# A minibinder against a Pseudomonadota glutathione peroxidase

An arginine projected from a loop at one edge of this site, a positive charge next to a patch of nonpolar side chains. The target was a glutathione peroxidase from Pseudomonadota, possibly a single domain of it, and the binder was a helical protein of 71 residues. All structures and binding effects described here were computed, and none has been tested experimentally.

Target sequence: MTDTIPDRLSASPDSPYYNEELLSRGIGVRFKGEERTTVEEYCISEGWVRLAVGKTLDRRGRPMTIKVTGPVEVWIKDSEEDA

Starting binder: SNPGEDAAKIAYIRELLADMPEIRDLFKRFLEKQGVDAKGLSLDELVRLMAKNQSAFFDYLDDYNDAQDRS

Predicted starting complex, target first:
Amino acid sequence: MTDTIPDRLSASPDSPYYNEELLSRGIGVRFKGEERTTVEEYCISEGWVRLAVGKTLDRRGRPMTIKVTGPVEVWIKDSEEDA
Amino acid sequence: SNPGEDAAKIAYIRELLADMPEIRDLFKRFLEKQGVDAKGLSLDELVRLMAKNQSAFFDYLDDYNDAQDRS
């Protein structure tokens, strides 16, 4: 069964855009033509990602990110498939 | 402070600046707002400056992210 890729998705459980089922399948993100593995949140229609900044925490104790704009492509990796 | 802790801080900052051009670029903008010409700075110089300004830079980054969310 193929699911529709959401326009916006967050790895933060506190976010209204959090979706544990999709995240558990593995989400690939390409930003400005390059795959990035440290993406905490994306939005395709607005064209941005939030990249994790090492292990730094923000003022609220959550992973620090940097929000950067550019073309975003997303796909589902389906981590339960074996070779 | 402890020299061992300073070395670990420097190693973390170096890795961060080496791996993330987005952070390098934003840190340079932070420096220029403080009146420092950042154009000719090497990675080593950026690492040293961030070690001295780490708290202020991460406050600046928080403010930057808030501004991005409002635009």
């Amino acid at each position: 069964m193929t699911d529709t890729i959401p326009d916006r998705l967050s790895a933060s459980p506190d976010s209204p855009y959090y979706n544990e089922e999709l995240l558990s399948r593995g989400i690939g993100v390409r930003f400005k033509g390059e795959e990035r593995t440290t993406v905490e949140e994306y939005c395709i229609s607005e064209g941005w990602v939030r990249l994790a900044v090492g292990k730094t925490l923000d003022r609220r104790g959550r992973p620090m990110t940097i929000k950067v704009t550019g073309p975003v492509e997303v796909w589902i990796k389906d981590s339960e498939e074996d070779a | 402070s402890n020299p061992g802790e300073d070395a670990a801080k420097i190693a973390y900052i170096r890795e961060l600046l080496a791996d993330m051009p987005e952070i390098r670029d934003l840190f340079k903008r932070f420096l220029e707002k403080q009146g420092v010409d950042a154009k000719g700075l090497s990675l080593d110089e950026l690492v040293r400056l961030m070690a001295k300004n780490q708290s202020a830079f991460f406050d600046y980054l928080d403010d930057y992210n808030d501004a991005q969310d409002r635009s």

That arginine was the target's Arg59. Beside it, the target's Leu51, Val53, Met64 and Ile66 formed the patch, which was covered by the binder's Leu16 in helix 1, Met20 in the following loop, Ile23 and Leu26 in helix 2, and Phe58 and Leu61 in helix 3. Helix 3 also hydrogen-bonded to the target strand bearing Thr65 and Lys67, while acidic binder residues paired with the target's Arg36, Arg50 and Arg59. Each trial mutated the running best, initially this starting design.

## Trial 1: L16Q + E22K

With L16Q + E22K, the design scored far below the start. The binder's Leu16 had rested on the target's Val53, whereas glutamine hydrogen-bonded to the backbone of target Ala52. In helix 2, lysine replaced Glu22's salt bridge to target Arg36 and its nonpolar contacts with a bond to the target's Lys67 backbone. The binder's Asp19 took over Arg36, apparently without compensating. Either mutation could have been responsible.

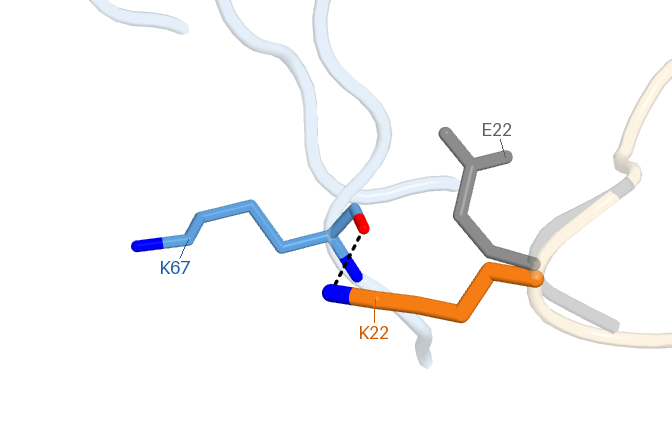
E22K near the target's Lys67, with the old binder laid onto the new pose, the old side chain gray, the new one orange and target residues blue. Here and below, any dashes link polar atoms that lie close in one sampled model; the text follows the consensus of the predictions, so the two can differ.

## Trial 2: D63K + N65L

The modelled interface deteriorated sharply with D63K + N65L, both in helix 3. Lysine abandoned the salt bridge from binder Asp63 to target Arg59. Leucine lay against the target's Met64, Thr65 and Ile66, but its side chain could not reproduce Asn65's hydrogen bonds to the strand backbone. The two losses could not be weighed separately.

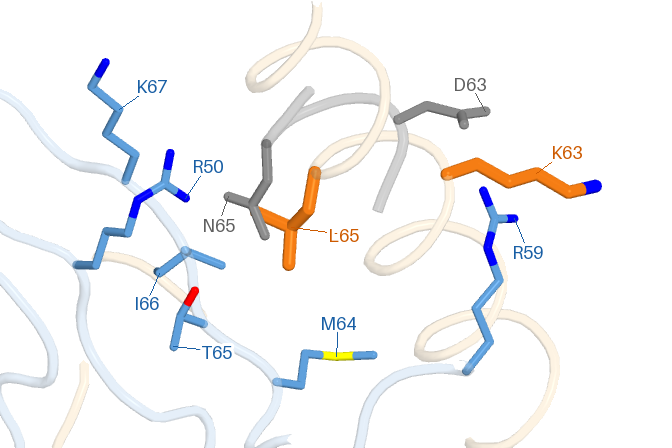
N65L and D63K with the target's Arg50, Arg59 and Met64 through Lys67.

## Trial 3: L16I + D37K

L16I + D37K was expected to make a stronger binder, and it became the running best. Isoleucine kept the contact with target Val53 and added Gly54, while the binder's Met20 also reached Val53. Binder position 37, in a loop, made no lasting target contact before or after. A snugger fit at position 16 was plausible, although an indirect effect of the charge reversal remained possible.

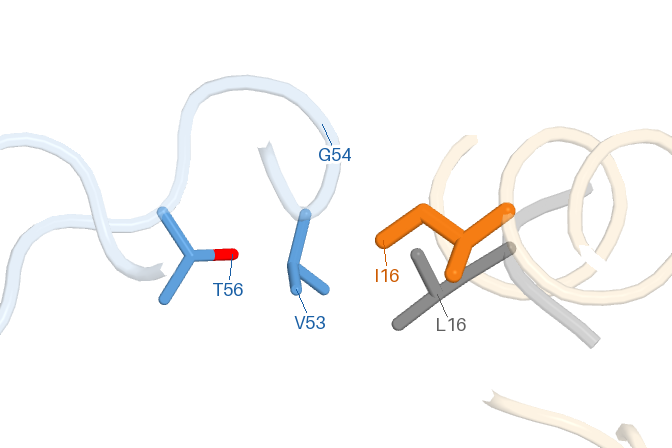
L16I beside the target's Val53, Gly54 and Thr56.

## Trial 4: F58H

F58H scored below the running best. The binder's phenylalanine had lain against the target's Thr56 and Met64. Histidine kept Met64, exchanged Thr56 for target Asp58 and bonded to the target's Leu57 backbone. The binder's Leu61 and Asn65 lost contacts too, suggesting that the smaller, more polar ring seated helix 3 less well.

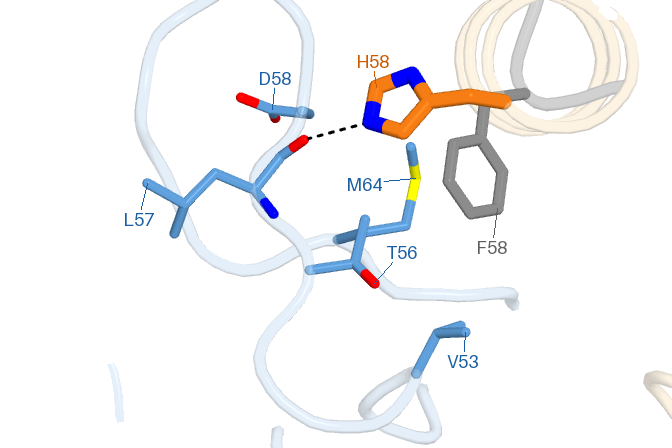
F58H among the target's Val53, Thr56, Leu57, Asp58 and Met64.

## Trial 5: D59N

D59N left the prediction essentially unchanged and was not kept. In the running best, Asp59 of helix 3 formed a salt bridge with the target's Arg59, which neutral asparagine only grazed. This bridge seemed dispensable, perhaps because the binder's Asp62 engaged the same arginine.

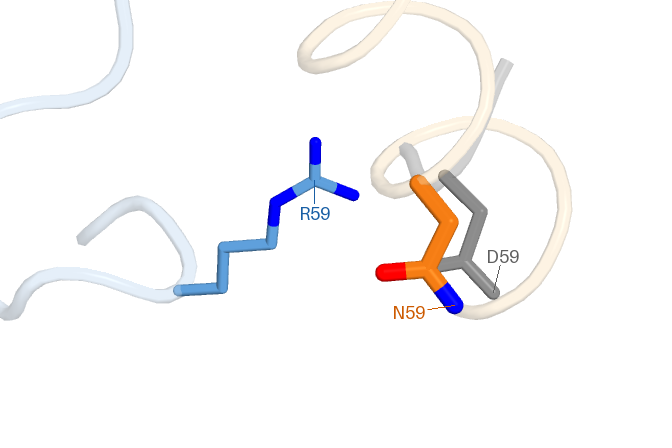
D59N next to the target's Arg59.

## Trial 6: D69H

The D69H variant was expected to be a much weaker binder. Near the end of helix 3, Asp69 had bridged the target's Arg50 and Lys67. Histidine, lacking the negative charge, only brushed Arg50. The binder's Met20, Glu22 and Leu61 also lost some packing, so the aspartate may have helped position the whole binder.

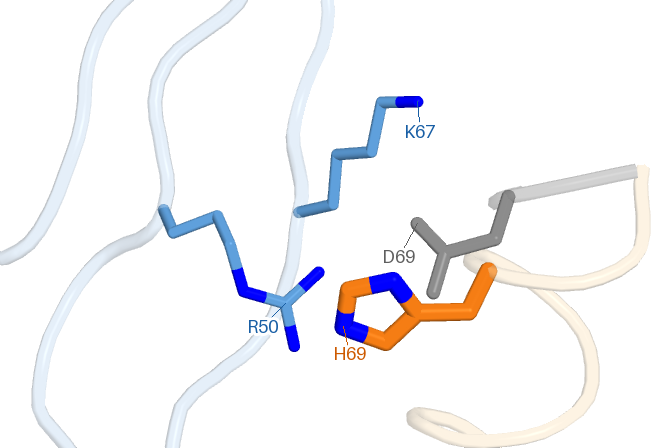
D69H with the target's Arg50 and Lys67.

## Trial 7: L26I + D69E

L26I + D69E scored far below the running best. Isoleucine in helix 2 still touched the target's Ile66, as leucine had. Glutamate preserved the charge at binder position 69, yet lost the bridges to target Arg50 and Lys67 and found no stable replacement. Its extra methylene may have misplaced the carboxylate, though L26I could also have contributed.

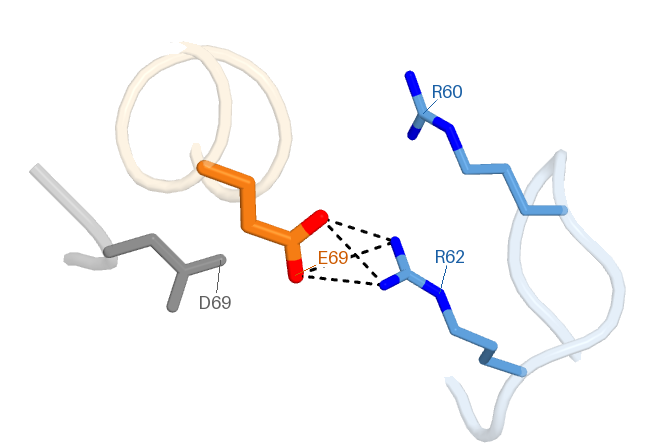
D69E with the target's Arg60 and Arg62, the old binder laid onto the new pose.

## Trial 8: N65Q

With N65Q, the modelled interface deteriorated. The binder's asparagine had hydrogen-bonded to the backbone of target Thr65 and Lys67; the longer glutamine bonded to Thr65 and leaned on target Asp58. The binder's Tyr64 and Asp69 let go of Lys67 as well. Together with trial 2, this suggested that the strand suited a short amide.

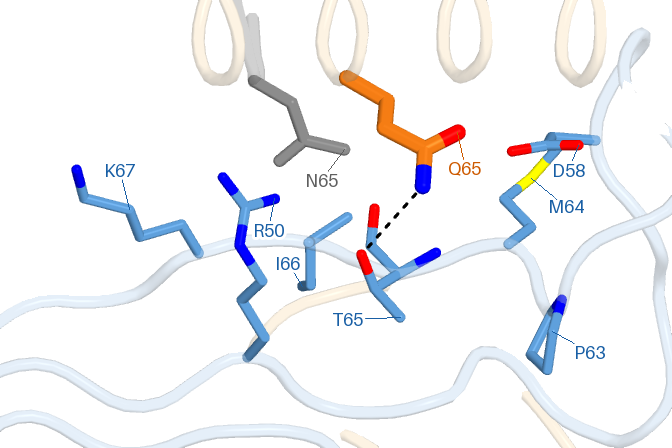
N65Q with the target's Arg50, Asp58 and Pro63 through Lys67.

## Trial 9: F58Q

F58Q was expected to be a far weaker binder. Like histidine, glutamine reached the target's Leu57 backbone and retained Met64, but gave up phenylalanine's packing on target Thr56. A new hydrogen bond again appeared to be a poor exchange for a broad nonpolar face, and the penalty was larger with no ring at all.

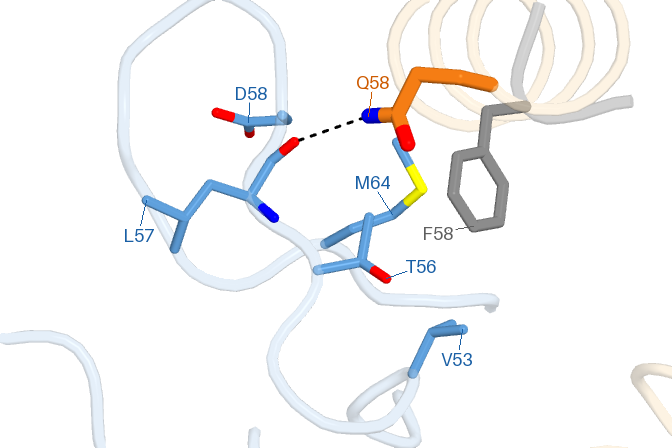
F58Q among the target's Val53, Thr56, Leu57, Asp58 and Met64.

## Trial 10: L61I

The modelled interface deteriorated markedly with L61I. Both isomers touched the target's Met64 and Ile66, so the residue's own contacts did not explain the drop. Elsewhere, the binder's Met20, Glu22 and Asn65 each lost an interaction. Branching nearer the backbone may have altered how helix 3 sat on the patch.

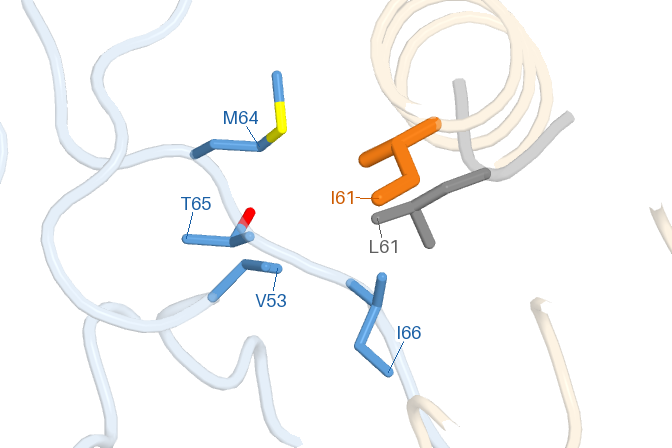
L61I against the target's Val53, Met64, Thr65 and Ile66.

## Trial 11: E22D

E22D scored well below the running best. The binder's glutamate had stretched across the target's Leu51, Ile66 and Val68 while pairing with Arg36. Aspartate retained only Val68. The charge was identical, so the likely problem was reach: the longer chain supplied both packing and a well-placed carboxylate.

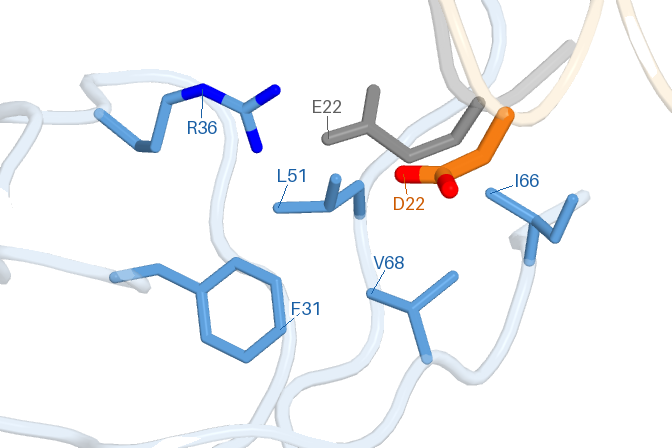
E22D with the target's Phe31, Arg36, Leu51, Ile66 and Val68.

## Trial 12: E22F + F58Y

A weaker binder was expected from E22F + F58Y. Phenylalanine at binder position 22 lay against the target's Phe31, Leu51 and Val68, but forfeited Ile66 and the Arg36 salt bridge. Tyrosine at binder position 58 preserved the contacts with target Thr56 and Met64. The visible losses were at position 22, although the added hydroxyl was never tested alone.

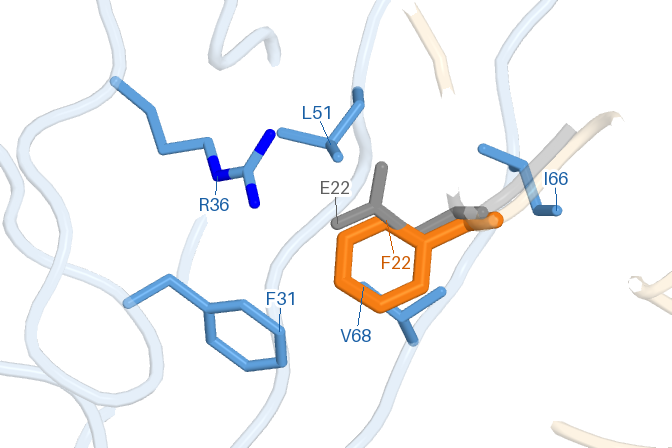
E22F with the target's Phe31, Arg36, Leu51, Ile66 and Val68.

## Trial 13: Q68M

The modelled interface improved with Q68M, which joined L16I + D37K in the running best. Late in helix 3, glutamine and methionine both lay against the target's Lys67, and no new contact accounted for the gain. Methionine may simply have been a better match for the lysine's hydrocarbon stem.

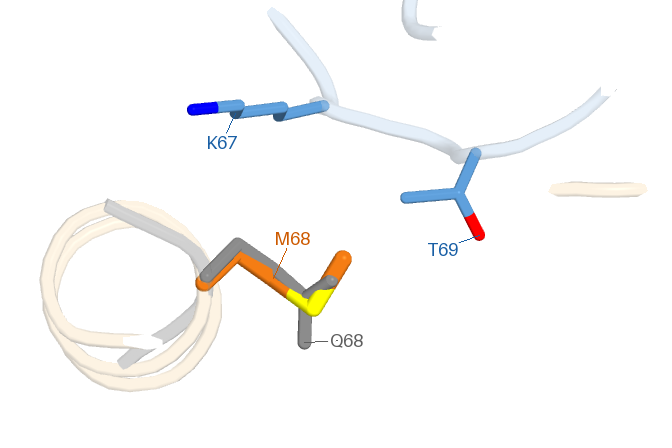
Q68M beside the target's Lys67 and Thr69.

## Trial 14: L61Q

L61Q scored far below the new running best. Glutamine kept leucine's contact with target Met64, but left Ile66 and bonded to the target's Thr65 backbone. An amide was probably a poor cover for this nonpolar surface. Given the isoleucine result, binder position 61 appeared to need leucine's shape as well as its hydrophobicity.

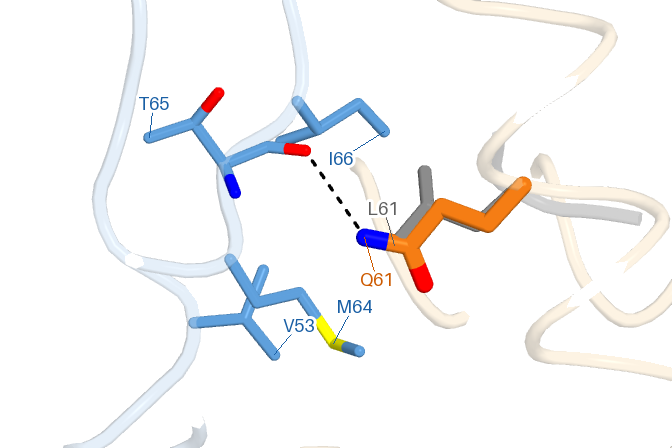
L61Q against the target's Val53, Met64, Thr65 and Ile66.

## Trial 15: Y64K

The Y64K design was expected to be a weaker binder. Tyr64 of helix 3 had rested on the target's Ile66 and hydrogen-bonded to its Lys67 backbone, whereas lysine held no consistent contact. The binder's Asn65 and Asp69 also released Lys67, suggesting that the tyrosine supported its neighbours along the strand.

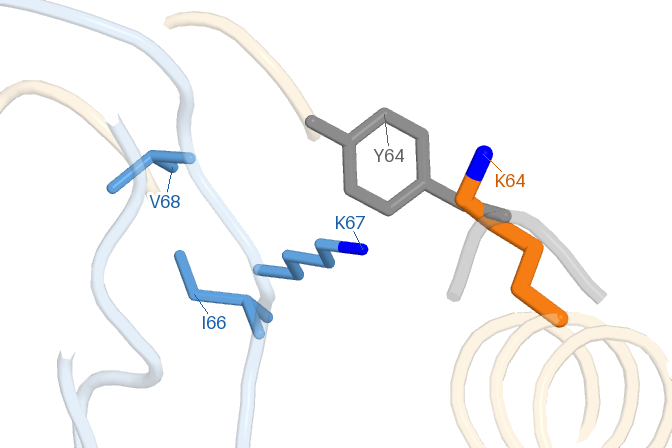
Y64K with the target's Ile66, Lys67 and Val68.

## Trial 16: Y64F + D69E

Under Y64F + D69E, the modelled interface deteriorated severely. Phenylalanine, without the hydroxyl, kept neither the packing nor the hydrogen bond of the binder's Tyr64. Glutamate left the target's Arg50 and Lys67 for its Arg62, coming close to the like-charged target Asp58. The end of helix 3 seemed to have shifted, through either mutation or both.

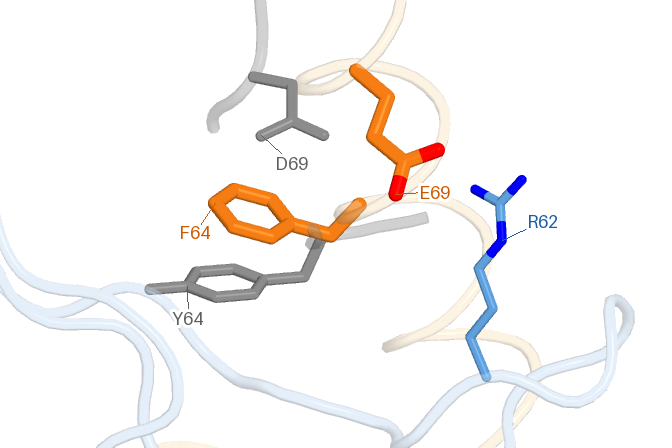
D69E and Y64F with the target's Arg62, the old binder laid onto the new pose.

## Trial 17: D63E + Y64Q

D63E + Y64Q scored far below the running best. Binder position 63 had no persistent target contact here, whether aspartate or glutamate. Glutamine lost Tyr64's hold on target Ile66 and Lys67, and the binder's Asn65 and Asp69 again released Lys67. The resemblance to Y64K pointed toward the missing tyrosine, without isolating it.

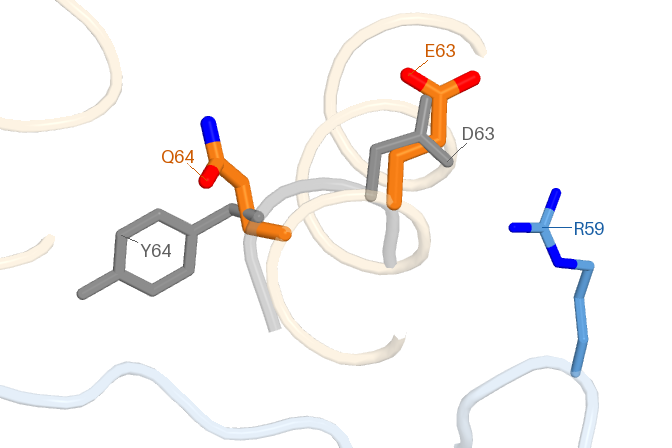
Y64Q and D63E with the target's Arg59, the old binder laid onto the new pose.

## Trial 18: Y12D

Y12D scored about level with the running best and was not carried forward. Tyr12 in helix 1 had lain on the target's Gly54 and hydrogen-bonded to its Lys55 and Thr56. Aspartate merely skimmed Gly54 and Lys55. The contacts did not explain this tolerance; possibly such exposed hydrogen bonds offered little advantage over bonds to water.

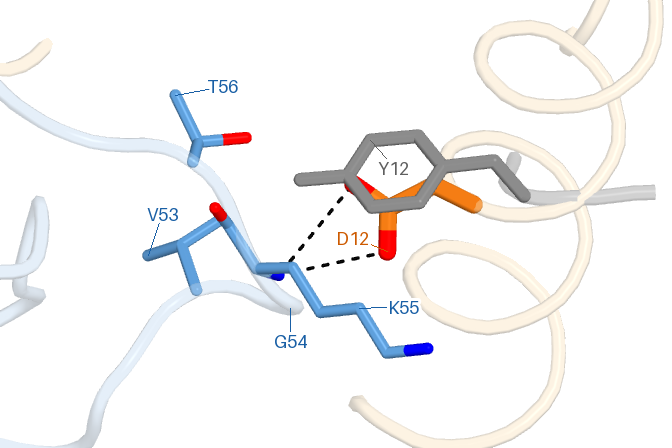
Y12D along the target's loop from Val53 to Thr56.

## Trial 19: D62E

D62E was expected to be a stronger binder and was kept. Aspartate in helix 3 had simply formed a salt bridge with the target's Arg59. Glutamate retained it, bonded to that arginine's backbone and packed against target Asp58, Arg59 and Met64, while the binder's Asp63 regained its bridge to Arg59. The added reach apparently outweighed the approach to Asp58's negative charge.

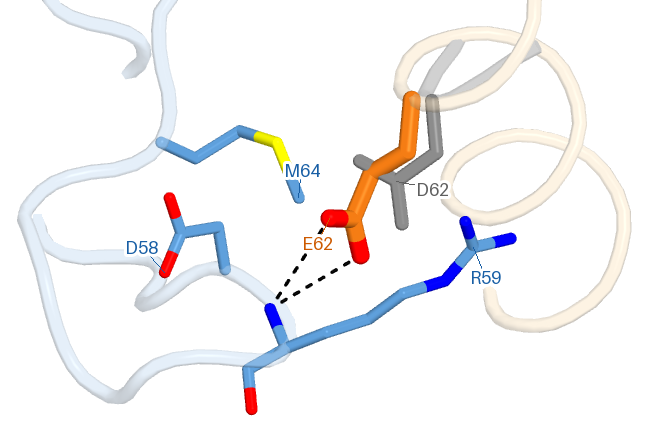
D62E with the target's Asp58, Arg59 and Met64.

## The final design

The best design overall carried L16I + D37K + Q68M + D62E. It scored far above the start, and its interface was predicted with confidence.

Final binder: SNPGEDAAKIAYIREILADMPEIRDLFKRFLEKQGVKAKGLSLDELVRLMAKNQSAFFDYLEDYNDAMDRS

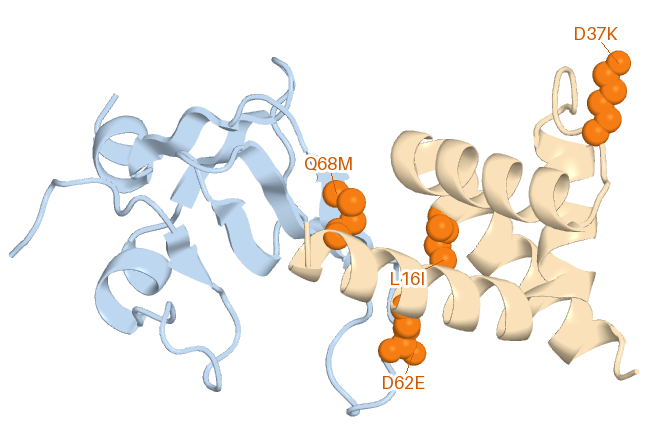
The final complex, with the target pale blue, the binder pale orange and side chains that differ from the start as orange spheres.

## What this target wants

The predictions favored nonpolar cover over the target's Leu51, Val53, Met64 and Ile66, with binder Phe58 and Leu61 at its centre. Binder Ile16 was favored alongside Lys37, while Met20, Ile23 and Leu26 completed the cover but were never varied alone. Along the target's strand, the models preferred the binder's Tyr64 and Asn65 for backbone hydrogen bonds and Met68 against the target's Lys67.

Around this core, the predictions favored acids of the appropriate length: glutamate at binder position 22 for target Arg36, glutamate at 62 for target Arg59, and aspartate at 69 for target Arg50 and Lys67. The binder's Tyr12 and Asp59 each tolerated the replacement tried. The predictions argued against polar residues at binder positions 58 and 61, against losing Tyr64, and against assuming that a conservative swap was harmless, since L61I, E22D and N65Q each weakened predicted binding.